# Shaping a nanobody against a bacterial cytotoxin

The target, a cytotoxin from Desulfitobacteriaceae (possibly just one domain of it): MTLKIYNRSKRFDRNFKKLPQGIKDAFYNQFKKFHTSHPTMHPSLRVKGVQGKKGIYEMTVTMDVRATFEYIEDGVLFRNIGSHDETIKNA

The starting binder, a 124-residue nanobody: QVQLVESGGGLVQAGDSLTLSCAASGRTSSIDATGWFRQHPGKEREFVASILFFANFAYYADSVKGRFTISRDDVKNMVYLQMNSLKPEDTAVYYCAASVRRYSPDSISGYGYWGQGTQVTVSS

Predicted structure:
Amino acid sequence: MTLKIYNRSKRFDRNFKKLPQGIKDAFYNQFKKFHTSHPTMHPSLRVKGVQGKKGIYEMTVTMDVRATFEYIEDGVLFRNIGSHDETIKNA
Amino acid sequence: QVQLVESGGGLVQAGDSLTLSCAASGRTSSIDATGWFRQHPGKEREFVASILFFANFAYYADSVKGRFTISRDDVKNMVYLQMNSLKPEDTAVYYCAASVRRYSPDSISGYGYWGQGTQVTVSS
């Protein structure tokens, strides 16, 4: 099923704006994989559920940077992005 | 309220290049994506290209891949469609469209604001 909707939370937008350009570029590359490979999901995304938070998933942006998302009708809502521990804590 | 105005259309010869512009005004900070659609005489509007702003993600119809490029200038609130290697089959009215808080790359229903269109005519 092709994803049609990509919403973002206010937290995602705030944190994304603060990222260095190199990390933003990494997210652009991972988003392309996210979109084109769904629902199988490219292995480099390392998509998995966030422990203790039903319906919330994480994906890898870089070794040290993660993004979180949840499914919505016909799409996803990106919830947070940033350092691994802080992003998962505030998923 | 968002208003969109297309410009840059005209008459060109096959093989020529042309750049279309989409100027946005009003509450432009709420726009998440801009798309280009085109309408051939007697046909429904068809998807050409779109760009999702936050992800810098461009998506193209198969018929224009490699020839057309969509790009964005955030400072000027402009979105461009660079059309290279134009063919008579590209003749159409081109519409700019904007999406707020929802992105559906190739679906007309995903775009809530529309320009009035600009004619592109490609002669052989």
């Amino acid at each position: 099923m092709t994803l049609k909707i990509y919403n973002r939370s206010k937290r995602f937008d705030r944190n994304f704006k603060k990222l260095p350009q190199g990390i933003k570029d990494a997210f652009y590359n991972q988003f392309k994989k996210f979109h084109t490979s769904h629902p199988t999901m490219h292995p480099s995304l390392r998509v998995k559920g966030v422990q203790g938070k039903k319906g919330i998933y994480e994906m890898t942006v870089t070794m040290d940077v993660r993004a979180t998302f949840e499914y919505i009708e016909d799409g996803v809502l990106f919830r947070n992005i940033g350092s691994h521990d802080e992003t998962i804590k505030n998923a | 309220q968002v208003q969109l105005v297309e410009s840059g259309g005209g008459l060109v010869q096959a093989g020529d290049s042309l750049t279309l512009s989409c100027a946005a005004s009003g509450r432009t900070s709420s726009i998440d994506a801009t798309g280009w659609f085109r309408q051939h005489p007697g046909k429904e509007r068809e998807f050409v290209a779109s760009i999702l702003f936050f992800a810098n993600f461009a998506y193209y119809a198969d018929s224009v891949k490699g020839r057309f490029t969509i790009s964005r200038d955030d400072v000027k609130n402009m979105v461009y469609l660079q059309m290279n290697s134009l063919k008579p089959e590209d003749t159409a009215v081109y519409y700019c469209a904007a999406s707020v808080r929802r992105y559906s790359p190739d679906s007309i229903s995903g775009y809530g604001y529309w320009g009035q269109g600009t004619q592109v005519t490609v002669s052989s």

The site spans the target's N-terminal stretch, including the strand from I5 to R8, and a helical surface bearing F12, F27, Y28, F31, K32 and H35. The binder's CDR2 loop lies mostly against aromatic residues, CDR3 meets the strand, and D32 of CDR1 forms a salt bridge with target R8. Both chains are numbered sequentially, without an antibody numbering scheme.

Every structure and outcome here is computed by a prediction model, and no binding has been measured. Each design mutates the working design, meaning the best so far, and is compared with it.

## 1. F54Y, N56V and R102Y

Binder F54 nestles among target R8, F12, F27 and F78, while binder N56 rests on target Y28 and binder R102 on target I5. In what direction, if any, would these mutations move predicted binding?

Prediction: Sharply downward. The model cannot place the binder with confidence. Tyrosine's hydroxyl may suit the largely nonpolar pocket around position 54 poorly, but any of the three changes could be responsible.

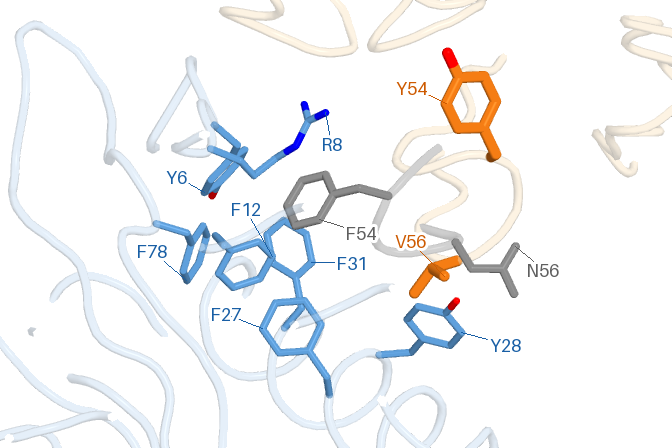
F54Y and N56V overlaid on the earlier pose near target F12, F27, Y28 and F78, with old side chains gray, new ones orange and target residues blue. Dashes in these pictures mark polar contacts in a single prediction; the discussion ignores those that don't recur across predictions.

## 2. L52V, F54Y and R102K

Binder L52 lies against target Y6 and F31, beside F54 in its pocket, and binder R102 touches target I5. Is the binder expected to bind better with these substitutions?

Prediction: No, much worse, and no reliable pose emerges. Valine shortens the side chain at 52, and lysine keeps the charge at 102. Both designs so far share F54Y, which makes it a suspect without isolating it.

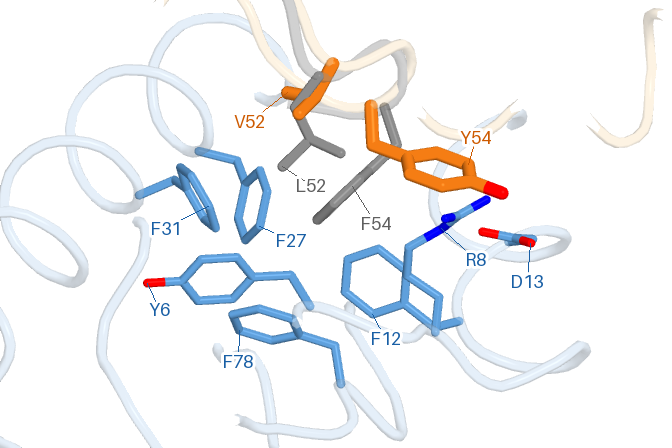
F54Y and L52V overlaid on the earlier pose, near target Y6, F12, F27, F31 and F78.

## 3. S104R

Binder S104, in CDR3, only grazes target K4. What's the predicted binding verdict on S104R?

Prediction: Favorable, with stronger binding. R104 settles against target I5, and binder R102 gives up that contact. Arginine's long, flexible side chain probably reaches surface that serine cannot. S104R enters the working design.

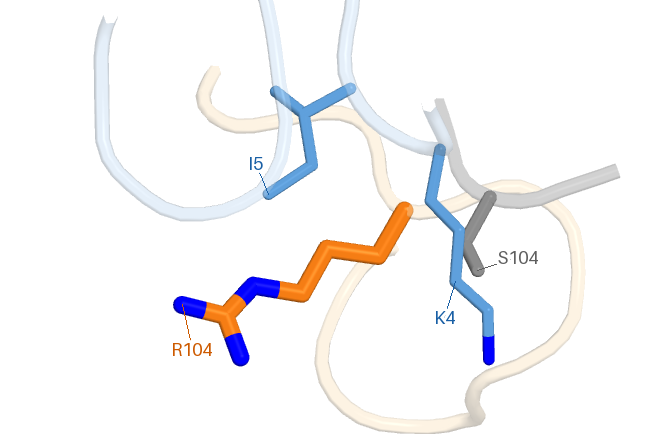
S104R beside target K4 and I5.

## 4. N56G and F57L

Binder N56 touches target Y28, and binder F57 spreads across target F31, K32 and H35. Do N56G and F57L leave modelled binding intact?

Prediction: No, they impair it severely, leaving the binder's position uncertain. Glycine removes a side chain and leucine replaces a broad ring, so CDR2 plausibly loses too much contact with the helix. The two effects cannot be separated.

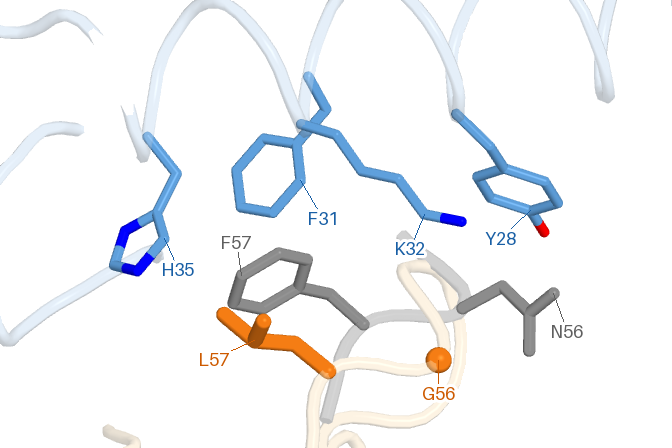
F57L and N56G with target Y28, F31, K32 and H35.

## 5. N56L and P105A

Binder N56 sits against target Y28, and binder P105 against target K4. Which way, if at all, would N56L and P105A move predicted binding?

Prediction: Far downward, with no dependable pose. Leucine removes a polar group from CDR2 and alanine frees the CDR3 backbone, but there are no trustworthy contacts to show which matters.

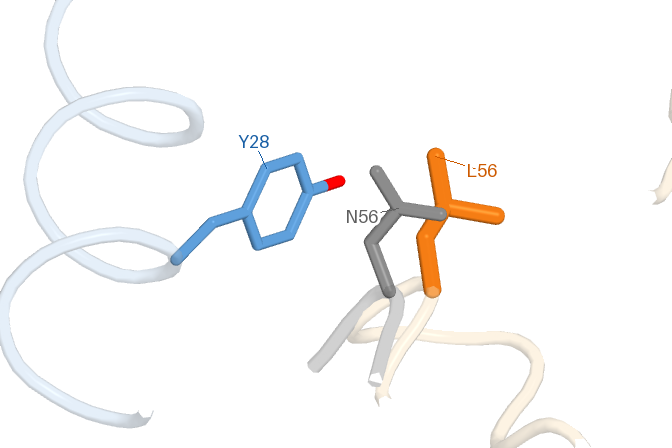
N56L overlaid on the earlier pose, next to target Y28.

## 6. P105I

Binder P105 leans on target K4. Does the model have the binder binding better with isoleucine here?

Prediction: Yes, better. I105 keeps that contact and adds a hydrogen bond between its backbone and that of K4. Binder R104 now also touches target K4 and D74, and binder L52 picks up target F31 again. Proline lacks a backbone NH and restricts the chain's shape, so a bulky nonpolar residue without those limits probably fits more closely here. P105I is carried forward.

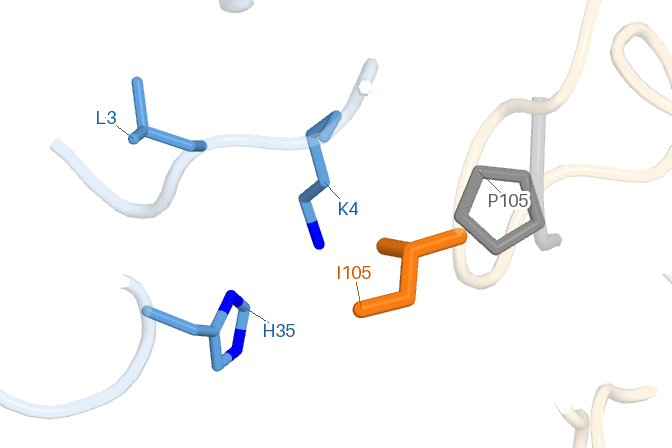
P105I with target L3, K4 and H35.

## 7. L52M, F54D and N56P

In CDR2, L52 contacts target Y6 and F31, F54 contacts target Y6, R8, F12, F27 and F78, and N56 contacts target Y28. What's the computed verdict on changing all three?

Prediction: Strongly unfavorable, with much weaker binding and no credible placement. Aspartate would put a charge among aromatic rings, and proline could distort the loop. Either might suffice, and methionine's part is unknown.

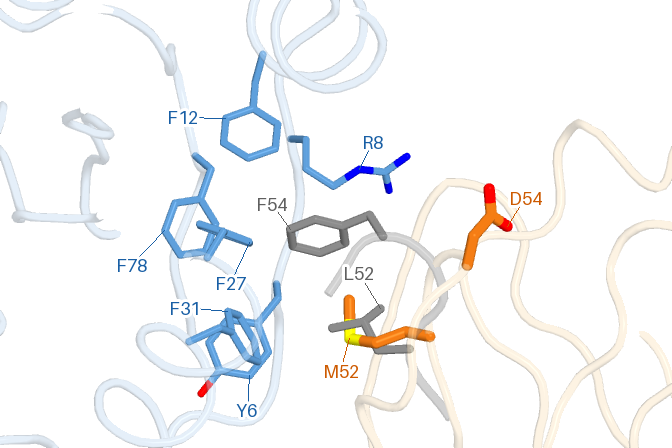
F54D and L52M overlaid on the earlier pose, near target Y6, R8, F12, F27, F31 and F78.

## 8. F54Q, A55M and I105D

Binder F54 fills the aromatic pocket, and binder A55 sits against target F31. Binder I105 touches target K4 and hydrogen-bonds to its backbone. Does predicted binding survive these mutations?

Prediction: No, it suffers badly, and the model finds no convincing pose. Two nonpolar contact residues become polar, while methionine may crowd the space that alanine occupies. No single mutation can be blamed.

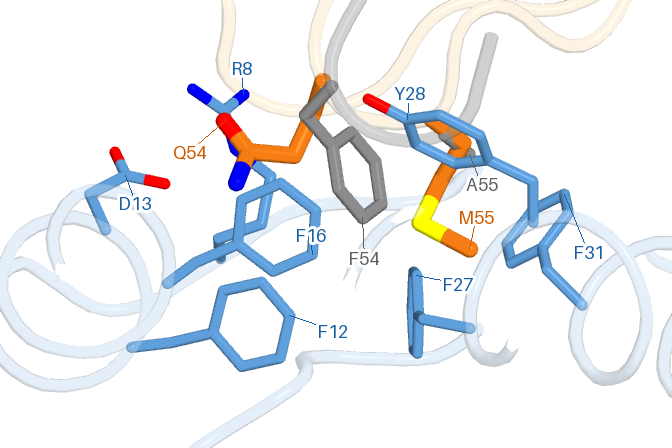
F54Q and A55M overlaid on the earlier pose, near target R8, F12, F27, Y28 and F31.

## 9. L52I, S99A and Y103F

Binder L52 touches target Y6 and F31. In CDR3, S99 has no lasting contact with the target, and Y103 just brushes target K4, I5 and Y6. Where would these mutations take predicted binding?

Prediction: Upward. I52 keeps only the Y6 contact, A99 stays off the target, and F103 remains marginal. Elsewhere, binder Y59 gains a hydrogen bond to target K4 and a contact with target H35. The benefit may come from subtly repositioned loops, though no one mutation can take the credit. All three join the working design.

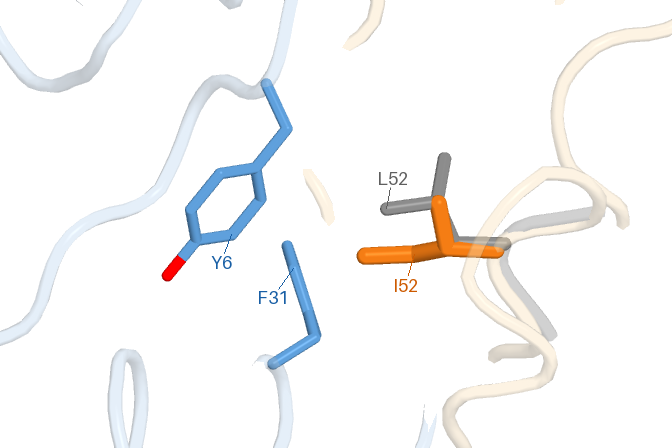
L52I with target Y6 and F31.

## 10. A33G and R102G

Binder A33, in CDR1, makes no consistent target contact, and binder R102 now barely reaches target N7. Is the binder predicted to bind better with glycine at both positions?

Prediction: Yes, better. G33 stays clear of the target, and G102 only skims target I5, Y6 and N7. The neighboring binder R101, however, gains hydrogen bonds to target N7 and the backbone of R8, despite approaching R8's positive charge. Added flexibility or room may let R101 settle there, but the two mutations are not tested apart. Both are kept.

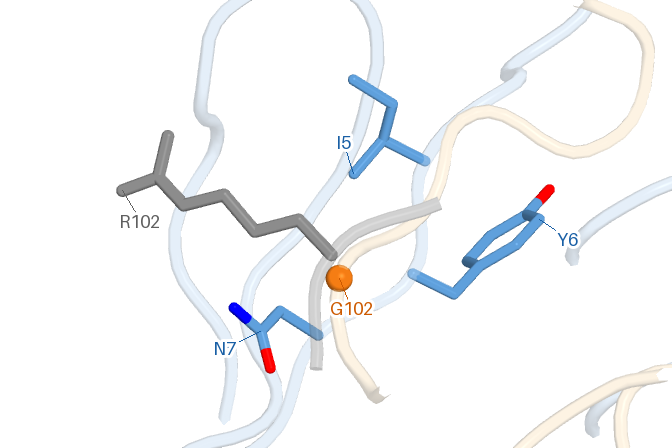
R102G with target I5, Y6 and N7.

## 11. F103W

Binder F103 makes only glancing contact with target K4, I5 and Y6. What's the modelled binding verdict on tryptophan?

Prediction: Indifferent, with no real change. W103 merely brushes K4 and I5, so the larger ring apparently finds little extra surface to use. The working design keeps F103.

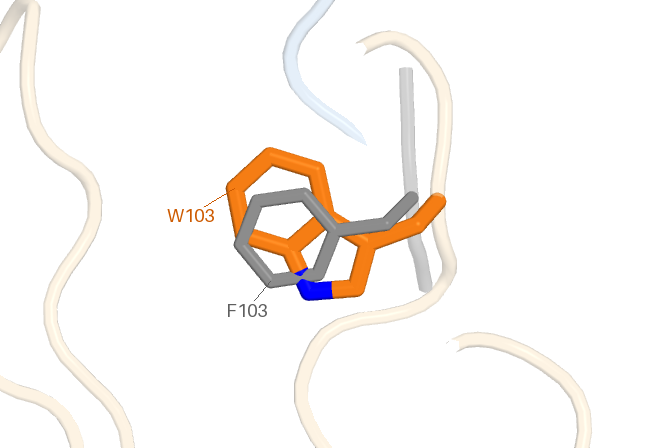
F103W, with no target residue near enough to draw.

## 12. D106Q

Binder D106 lies against target K4 and forms a salt bridge with it. Does D106Q leave predicted binding intact?

Prediction: No, it impairs it greatly. Q106 holds no stable contact with the target, and the hydrogen bonds from binder Y59 to target K4 and from binder R101 to target N7 disappear. A new contact between binder I105 and target Y6 does not compensate. The negative charge probably secures K4 and steadies the surrounding interface, so D106 stays.

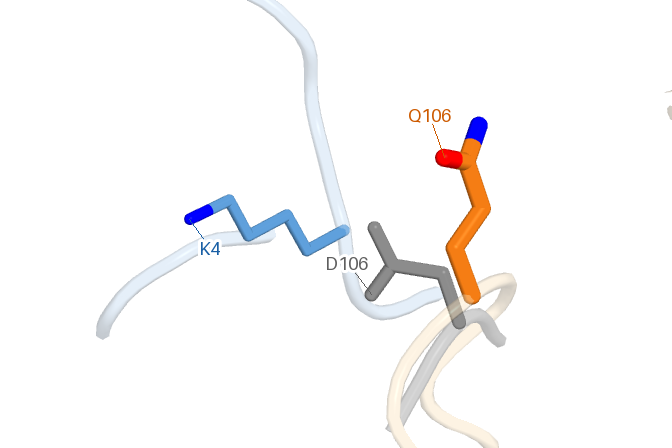
D106Q beside target K4.

## 13. R104W

Binder R104 contacts target K4, I5 and D74, forming a salt bridge with D74. In what direction, if any, would R104W move computed binding?

Prediction: Steeply downward. W104 retains only I5. Binder Y59 and R101 lose their hydrogen bonds to the target, although binder F103 gains a backbone bond to target Y6 and some new packing appears. A rigid, neutral ring apparently cannot replace arginine's combination of reach and charge. R104 remains.

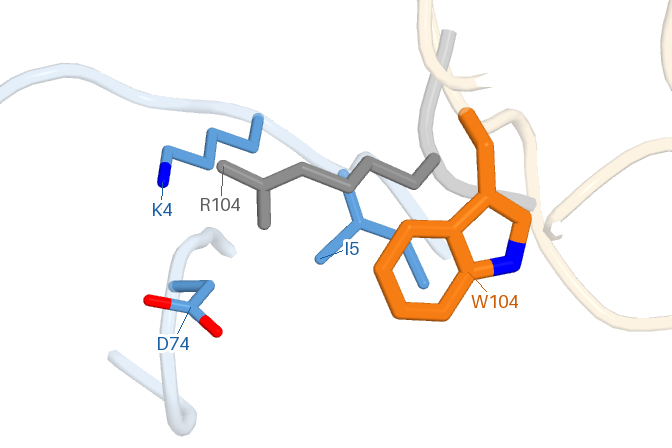
R104W with target K4, I5 and D74.

## 14. D106H

Binder D106 pairs with the positive side chain of target K4. Would histidine be expected to bind the target better?

Prediction: No, worse, though less so than glutamine. H106 makes no lasting target contact, the same Y59 and R101 hydrogen bonds are lost, and binder I52 leaves target Y6. Histidine likewise offers K4 no negative charge. Binder Y59 bonds to target H35 instead, which might soften the loss. The mutation is not kept.

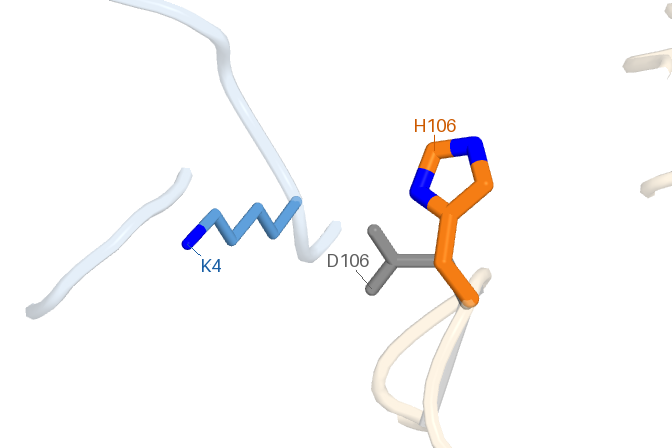
D106H beside target K4.

## 15. I105L

Binder I105 rests on target K4, and their backbones share a hydrogen bond. What's the predicted verdict on leucine?

Prediction: Indifferent, with binding about the same. L105 preserves both interactions and also touches target Y6, to no clear benefit. Either branched nonpolar side chain seems to fit, and the working design retains I105.

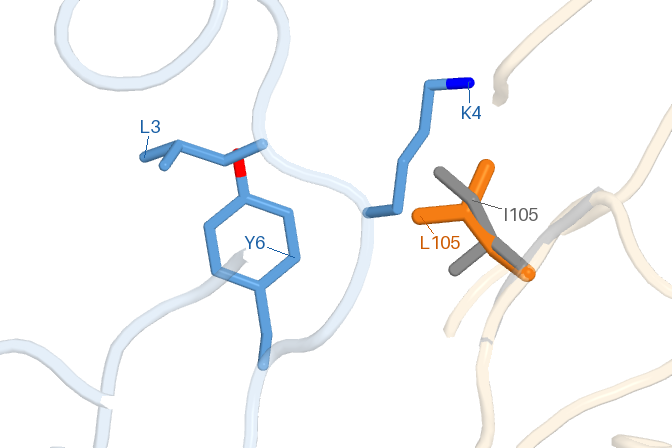
I105L with target L3, K4 and Y6.

## 16. D106S

Binder D106 supplies the salt bridge to target K4. Does serine leave modelled binding intact?

Prediction: No, it weakens it drastically. S106 has no persistent target contact, binder Y59 loses its K4 hydrogen bond and its H35 contact, and binder R101 loses its bond to N7. Gains at target Y6 and F31 do not make up for this. Three replacements of differing size all do worse, pointing to aspartate's charge as the likely requirement. D106 stays.

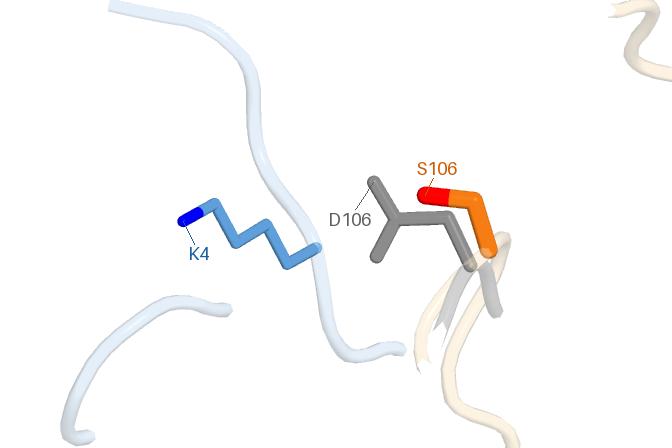
D106S beside target K4.

## 17. F54K

Binder F54 is surrounded by target Y6, R8, F12, F27 and F78. Which way, if any, would lysine move predicted binding?

Prediction: Far downward. The binder shifts, and K54 lies against target Y28, outside the pocket. Binder I52, N56 and F57 lose their respective contacts with target Y6, Y28 and F31, while new ones form with F31, K32 and T36. Burying a positive charge among aromatic rings and beside R8 is probably too costly. F54 is retained.

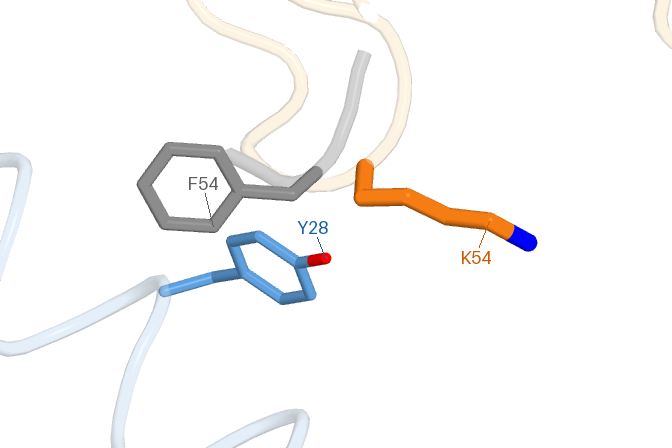
F54K near target Y28, with the old binder overlaid on the new pose.

## What does this target want from a binder?

The best binder is design 10, which carries A33G, L52I, S99A, R102G, Y103F, S104R and P105I. It is predicted to bind far better than the starting nanobody, with a confidently modelled interface.

Its sequence: QVQLVESGGGLVQAGDSLTLSCAASGRTSSIDGTGWFRQHPGKEREFVASIIFFANFAYYADSVKGRFTISRDDVKNMVYLQMNSLKPEDTAVYYCAAAVRGFRIDSISGYGYWGQGTQVTVSS

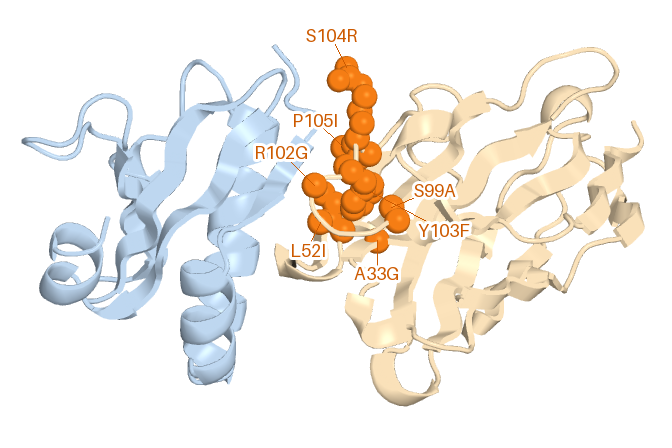
The final complex, with the target pale blue, the binder pale orange and side chains that differ from the start as orange spheres.

In CDR2, the predictions favor phenylalanine at 54, filling the pocket formed by target Y6, R8, F12, F27 and F78. Every design with a more polar residue there fares much worse, although only lysine is tested alone. Around it, binder I52 meets target Y6, and A55, N56 and F57 cover the helix from target Y28 to H35. Changes at 55 to 57 appear only in combinations, all unfavorable, so their individual requirements remain uncertain.

In CDR3, the predictions favor complementary charges: arginine at 104 facing target D74, and aspartate at 106 facing target K4. Between them, isoleucine or leucine at 105 allows both packing and a backbone hydrogen bond with K4. Position 103 accepts phenylalanine or tryptophan about equally.

Further polar contacts complete the modelled interface. Binder D32 pairs with target R8, Y59 hydrogen-bonds to target K4, and R101 engages target N7, R8 and D13 with a glycine beside it at 102. The changes to avoid, by these predictions, are polar or charged groups in the aromatic pocket, proline at 105, and loss of the charge at 104 or 106.